# Mutations in a nanobody designed against Roseburia acylphosphatase

Target, acylphosphatase from Roseburia (possibly one domain of the protein): MEIRQHLNVYGRVQGVGFRYRAKRMADALELTGTVRNMEDGSVELEVQGDDRLIEEYIDRLCHSSYIFVSRIERCDREPVSEQDFRILDYY

Starting nanobody, numbered sequentially along the chain: QVQLVESGGALVQPGGSLRLSCAASGFTVADVTMRWYRQAPGKEREWVAGMFRLTGIPSYEDSVKGRFTISRDDARNTVYLQMNSLKPEDTAVYYCNVLGREMYWGQGTQVTVSS

Backbone model:
């Protein structure tokens, strides 16, 4: 089932390669969306695609020795017409 | 209500072994990805091992691969971390973790590896 989720990701997530990892894994799982660093040190992530693949995506993002995800806040969003996963500039 | 309780931490000599337990309540361990983390004094908490939901496939951080084994006992709703060939750099508080709509953490169990 195609869904879209909005995630605020907290922890040691900026300056550690998180956005590039987020894009590479999204591309590998054919998920679309965006990722950007926020001024408060968190990362904002929107991801769209198959609901089972989104759960796998989130699990794999947490499995890193250099990136530490301490807290995630997530909620559902309406799917949009979207072709890729993009890294955005600062908010 | 989700609860995670770690146990089994102890003082052990280098080369020794320990088995940590994470007793879970409020959910079924087979239905979620279970993770172990550790935090050495003055360091950031780091991922150590995980067991993917449904498949039970384990994954490990490189420095523990071959020495640590994550496993699951569905009858006891408990996840284990078997730690062999322990080294002083394995000294840390070990935490169990699961992600639902929110992240949940246990209180941790202290492992000290010292001669």
């Amino acid at each position: 089932m195609e869904i879209r989720q909005h995630l605020n990701v907290y922890g040691r997530v900026q300056g550690v390669g998180f956005r590039y990892r987020a894009k590479r894994m999204a591309d590998a799982l054919e998920l679309t969306g965006t990722v950007r660093n926020m001024e408060d040190g968190s990362v904002e992530l929107e991801v769209q695609g198959d609901d089972r693949l989104i759960e796998e995506y989130i699990d794999r993002l947490c499995h890193s020795s250099y990136i530490f995800v301490s807290r995630i806040e997530r909620c559902d969003r309406e799917p949009v017409s979207e072709q890729d996963f993009r890294i955005l500039d600062y908010y | 209500q989700v609860q995670l309780v770690e146990s089994g931490g102890a003082l052990v000599q280098p080369g020794g072994s320990l088995r940590l337990s994470c007793a879970a309540s409020g959910f079924t361990v087979a239905d979620v990805t279970m993770r172990w983390y550790r935090q050495a004094p003055g360091k950031e908490r780091e991922w150590v091992a995980g067991m993917f939901r449904l498949t039970g496939i384990p994954s490990y951080e490189d420095s523990v691969k071959g020495r640590f084994t994550i496993s699951r006992d569905d009858a006891r709703n408990t996840v284990y971390l078997q730690m062999n060939s322990l080294k002083p750099e394995d000294t840390a508080v070990y935490y169990c973790n699961v992600l639902g709509r929110e992240m949940y953490w246990g209180q941790g169990t202290q492992v000290t590896v010292s001669s």

All structures were computed rather than measured, and each effect described rests on a prediction model's score for the interface.

## M103I

M103I in the binder's CDR3 was inferior to the starting design by the score. The methionine had packed against target strand residues V69, S70 and R71, whereas with isoleucine the model could not place the binder reliably. A shorter, β-branched side chain may have been unable to lie along this strand.

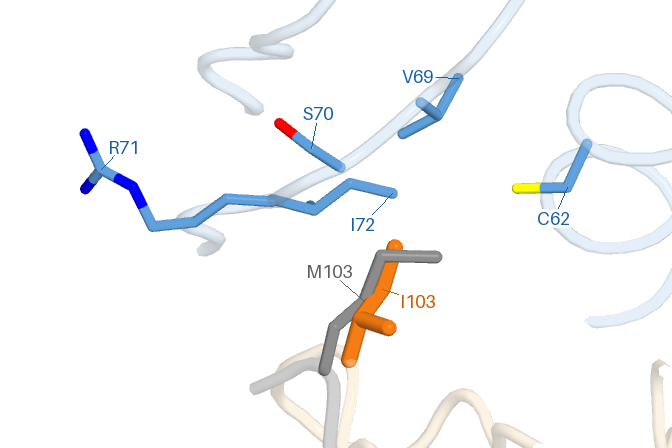
M103I beside target C62, V69, S70, R71 and I72, with the old side chain in gray, the new one in orange and target residues in blue. Each close-up shows one of several predicted models, with close polar atoms joined by dashes; the discussion ignores those that don't recur across predictions.

## E102R

Predicted affinity was essentially unchanged by E102R, which was not kept. Both side chains at this CDR3 position only grazed target I72, which probably explains why reversing the charge mattered little. Binder R101 gained a backbone hydrogen bond with target R74, without evident benefit.

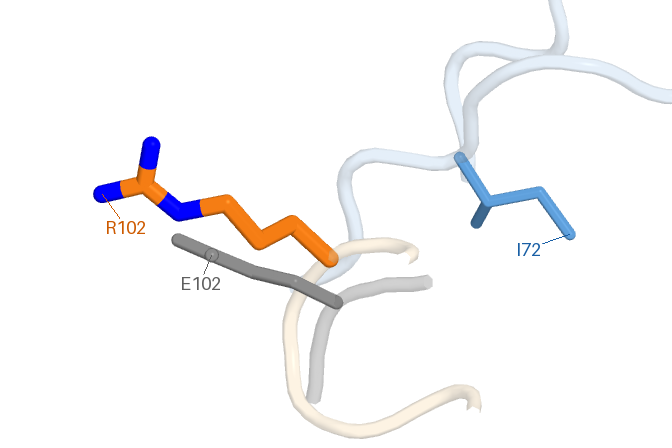
E102R with target I72.

## G50T

With G50T in CDR2, the binder was far less likely to bind, by the model. The glycine had just brushed target H63, and the mutant yielded no dependable complex. Threonine may have crowded the space needed by that histidine.

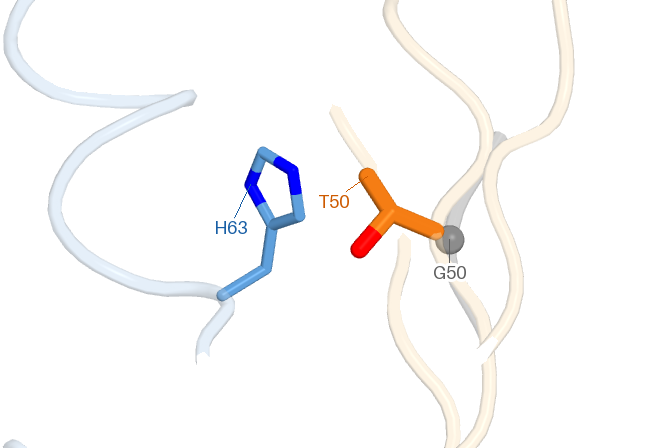
G50T with target H63.

## S59F

S59F was predicted to impair binding severely. The binder's CDR2 serine had hydrogen-bonded to target H63, and no convincing arrangement emerged with phenylalanine. The ring could not make that bond and was plausibly too bulky for the site.

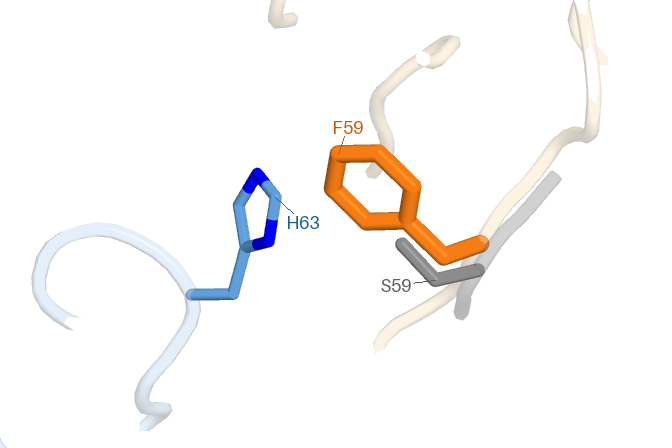
S59F near target H63.

## F52S

F52S was level with the starting design by the score and was not retained. The CDR2 phenylalanine had rested on target D59, R60 and H63, while serine made only glancing contact with target E56 and D59. The ring therefore seemed dispensable, although new CDR3 contacts with target I72 and R74 may have offset its loss.

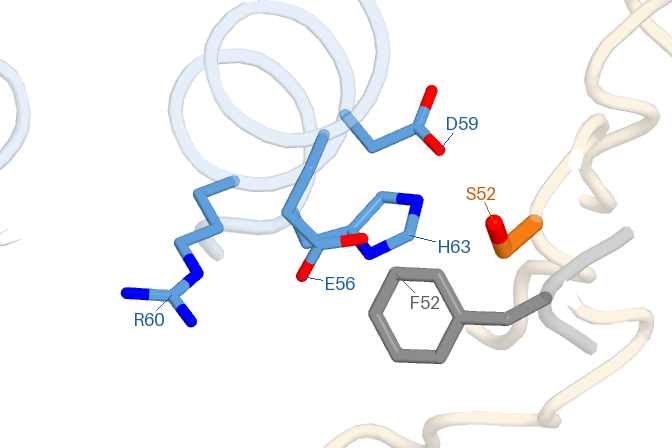
F52S among target E56, D59, R60 and H63.

## L54F

Predicted affinity increased with L54F, and this mutant became the running best. The CDR2 leucine had made no consistent contact, but phenylalanine packed against target helix residues R52 and E55, probably because its broad ring could cover the hydrocarbon portions of those long side chains. The surrounding contacts shifted too. Binder F52 gained packing on target E55 and E56, W47 replaced R35 as a hydrogen-bond partner of target H63, and binder T33 lost its bond to target D59.

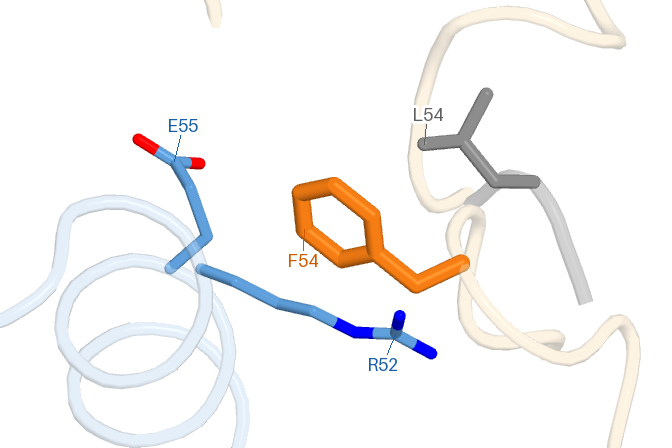
L54F with target R52 and E55, the old binder superimposed on the new pose.

## M103I on the L54F background

Added to the running best, M103I was predicted to weaken binding. The methionine had lain along target V69 through I72, with its backbone hydrogen-bonded to that of I72. Isoleucine again left the binder's placement uncertain, perhaps because branching near the main chain disturbed this close fit.

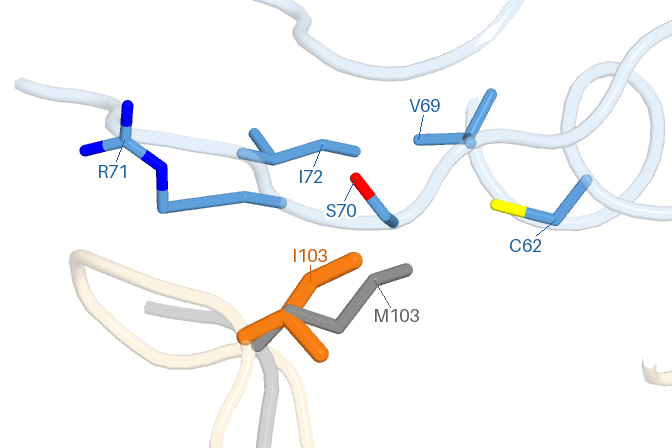
M103I with target C62, V69, S70, R71 and I72.

## R35S

R35S in CDR1 was far inferior by the score. The arginine had formed a salt bridge with target D59 and packed against target C62, and the model found no reliable complex without it. Serine offered neither the charge nor the reach, which suggested that these contacts anchored the binder to the helix.

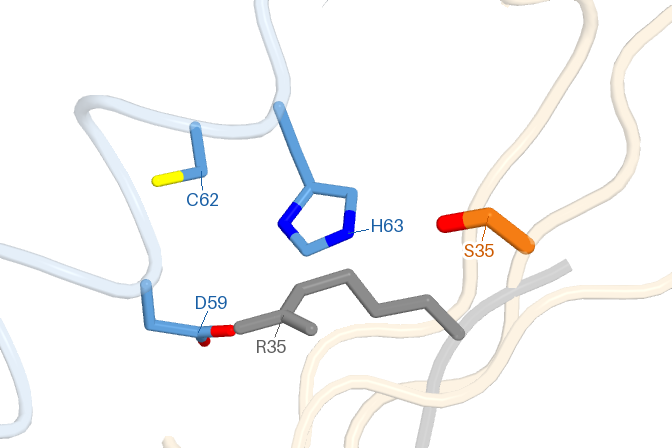
R35S facing target D59, C62 and H63.

## T55I

T55I lowered predicted affinity. The binder's CDR2 threonine had lightly touched target R52, while isoleucine had no stable partner. Binder T33 and R35 regained hydrogen bonds to target D59 and H63, respectively, but binder F52 lost its packing on target E55, and binder M103 its backbone bond with target I72. The cost may have arisen from this wider rearrangement.

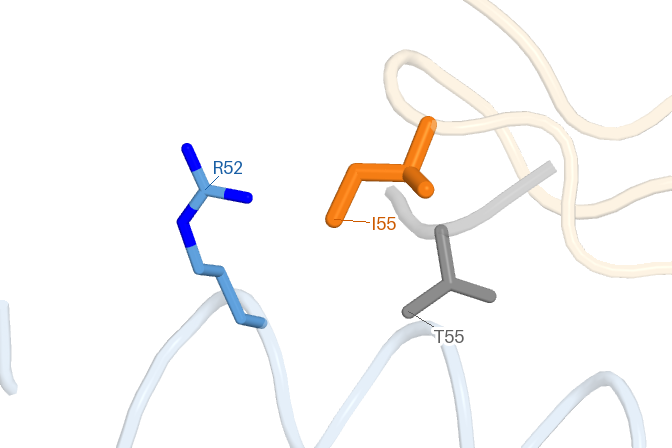
T55I near target R52.

## R35T

The model judged R35T much less likely to bind than the running best. Like serine, threonine was short and uncharged, and the mutant gave no trustworthy structure. Its extra methyl group was presumably no substitute for the arginine's salt bridge to target D59 and packing on target C62.

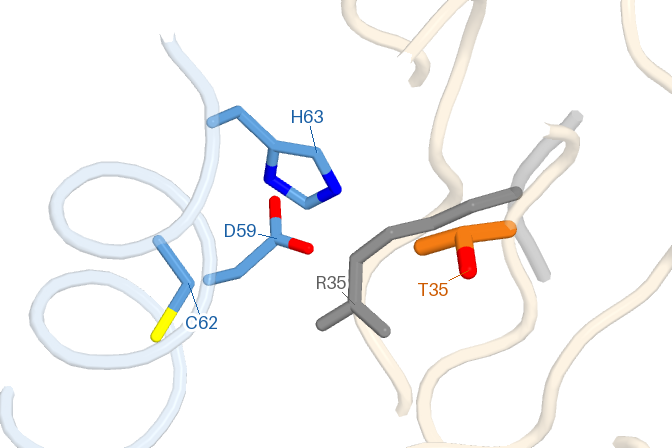
R35T facing target D59, C62 and H63.

## G100L

G100L made no appreciable difference to predicted binding and was not carried forward. This CDR3 position hydrogen-bonded to target R74 through its backbone, an interaction that leucine preserved. Binder L99 gained a backbone bond to the same arginine, possibly balancing the contacts that binder R35, W47 and F52 lost with target C62, H63 and D59, respectively.

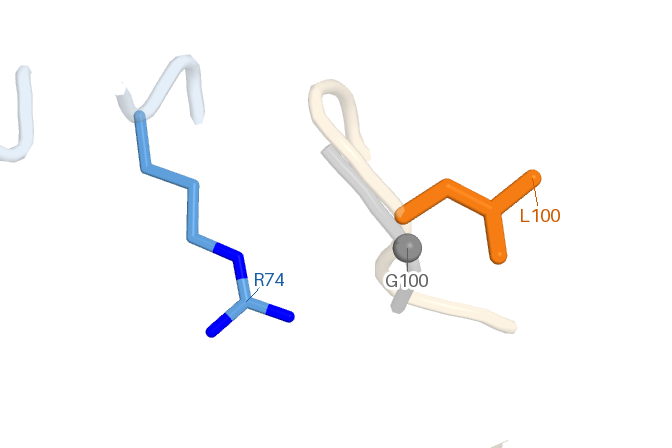
G100L with target R74.

## R53I

By the score, R53I was comparable to the running best, which stayed in place. The CDR2 arginine had been in marginal contact with target E55, and isoleucine made no lasting contact. Despite their opposite charges, the arginine and glutamate apparently contributed little as a pair in this design.

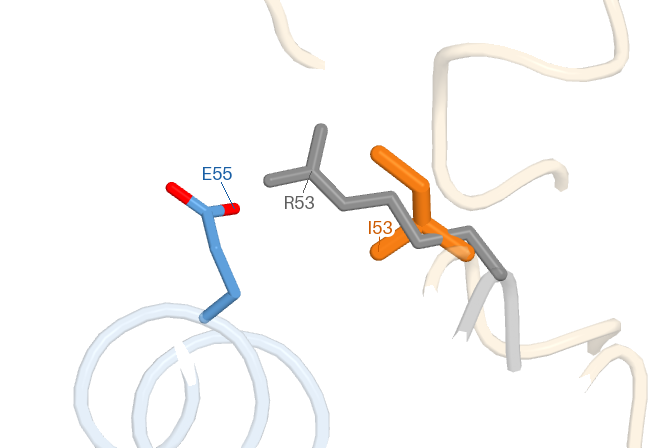
R53I near target E55.

## F52L

F52L was predicted to improve binding, making L54F+F52L the running best. Binder F52 had packed on target E55, E56 and D59, and leucine retained the latter two contacts. Binder R53 also came near the like-charged target R74. These changes did not explain the gain, although a medium-sized aliphatic group may have fitted the helix better than either the ring or the small serine.

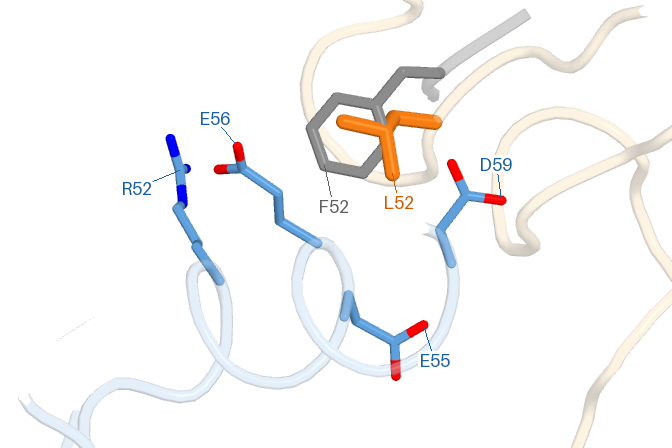
F52L with target R52, E55, E56 and D59.

## D31E

Predicted affinity decreased with D31E in CDR1. Neither acidic residue contacted the target consistently, yet binder W47 lost its hydrogen bond to target H63 and binder F54 its packing on target R52. The longer side chain may have acted indirectly, through the shape of the binder's loops.

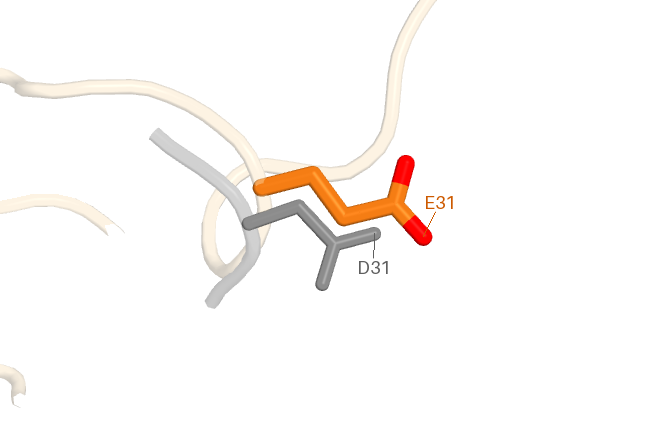
D31E, with no target residue close enough to be drawn.

## F54Y

F54Y caused a large decrease in predicted affinity. The phenylalanine had packed against target D51, R52 and E55, whereas tyrosine held no regular contact, and the bond between binder W47 and target H63 disappeared. Together with the leucine result, this suggested that the site suited an aromatic ring but could not accommodate an added hydroxyl.

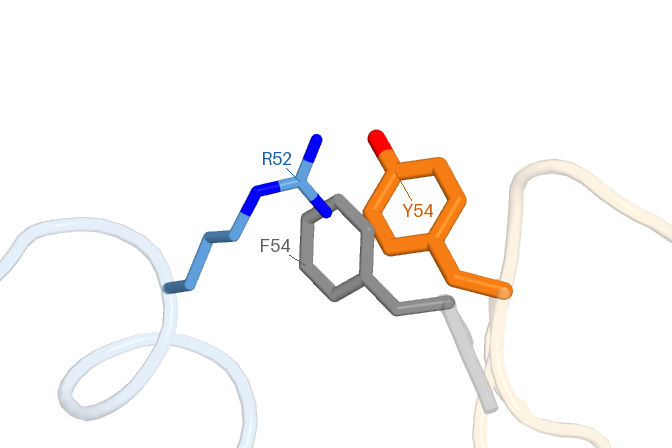
F54Y with target R52, the old binder superimposed on the new pose.

## P58L

P58L was superior by the score, and L54F+F52L+P58L became the running best. Neither residue at this CDR2 position engaged the target steadily, so the contacts offered no explanation. Removing proline's backbone constraint may have let the loop settle more favorably.

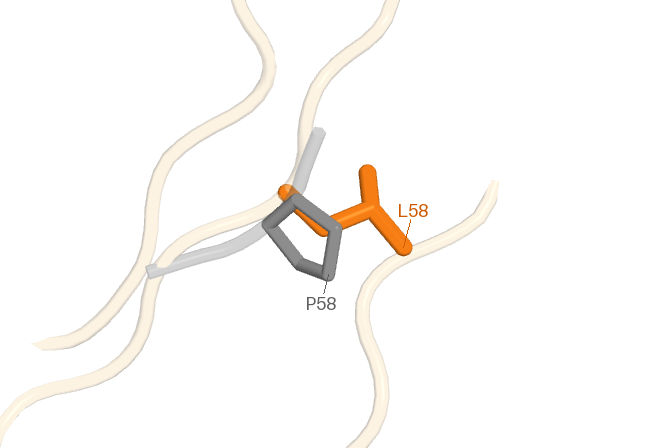
P58L, with no target residue near enough to be shown.

## M103I on the L54F+F52L+P58L background

On this background, M103I was predicted to impair binding greatly. The methionine had packed on target S70, R71 and I72 and shared a backbone hydrogen bond with I72. Isoleucine once more produced no credible complex, consistent with a need for a long, unbranched side chain that the CDR2 mutations had not relieved.

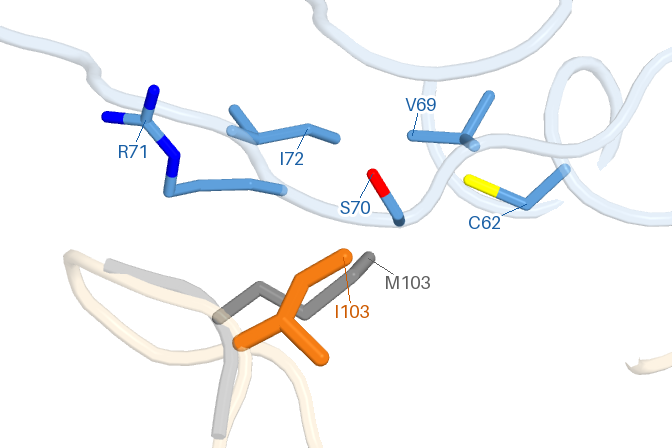
M103I alongside target C62, V69, S70, R71 and I72.

## R53Y

R53Y was less likely to bind than the running best, by the model. The arginine now packed on target E55, although it also lay near the positive charge of target R74. Tyrosine only skimmed E55, and binder T33 lost its hydrogen bond to that glutamate. Since isoleucine had been tolerated earlier, the cause may have been the ring's bulk or the changed background, rather than lost charge alone.

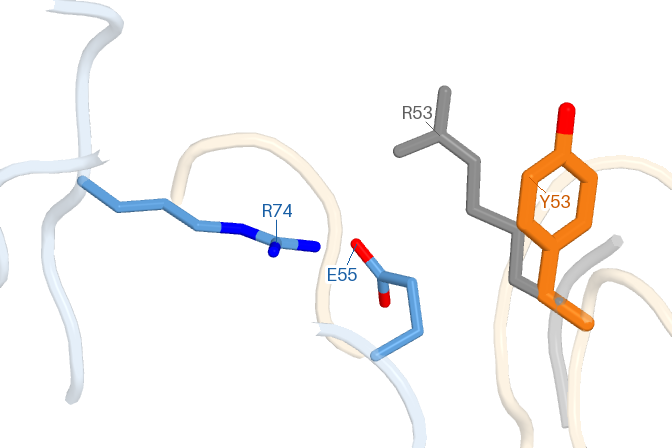
R53Y with target E55 and R74.

## L54F+F52L+P58L

The best design overall carried L54F+F52L+P58L, all in CDR2. It was far superior to the starting nanobody by the score, although its interface was predicted with only moderate confidence.

Final sequence: QVQLVESGGALVQPGGSLRLSCAASGFTVADVTMRWYRQAPGKEREWVAGMLRFTGILSYEDSVKGRFTISRDDARNTVYLQMNSLKPEDTAVYYCNVLGREMYWGQGTQVTVSS

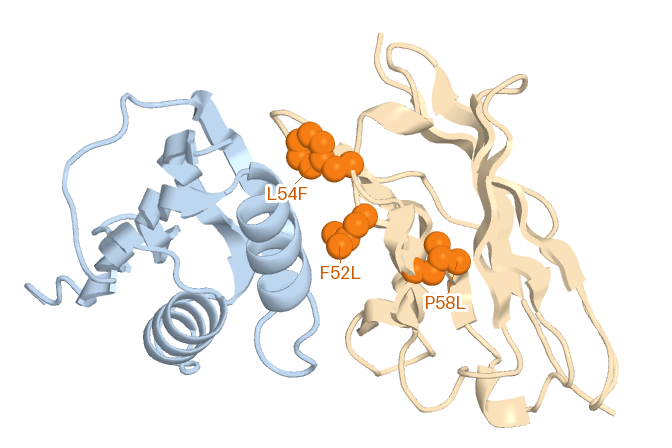
The final complex, with the target in pale blue, the binder in pale orange and the side chains that differ from the start as orange spheres.

## What the predictions favored against this target

Along the target helix, the predictions favored a long, positive side chain at binder position 35 to pair with target D59, phenylalanine at 54 against target R52 and E55, and leucine at 52 against target E55, E56 and D59. Near target H63, they favored small residues, namely binder G50 and the hydrogen-bonding S59. Leucine was preferred to proline at binder position 58, without direct contact.

Along the target strand from S70 to R74, the model favored flexible methionine at binder position 103, accompanied by backbone hydrogen bonds from binder positions 100, 101 and 103. Binder framework residues Y37, R45 and W105 packed on target F68, W47 engaged target H63, and E44 formed a salt bridge with target R12, but none of these was mutated, so their importance remained untested.

The predictions argued against short, neutral residues at binder position 35, added bulk at 50 or 59, isoleucine at 55 or 103, tyrosine at 53 or 54, and glutamate at 31. Binder positions 100 and 102 tolerated the substitutions tried, but gained nothing from them.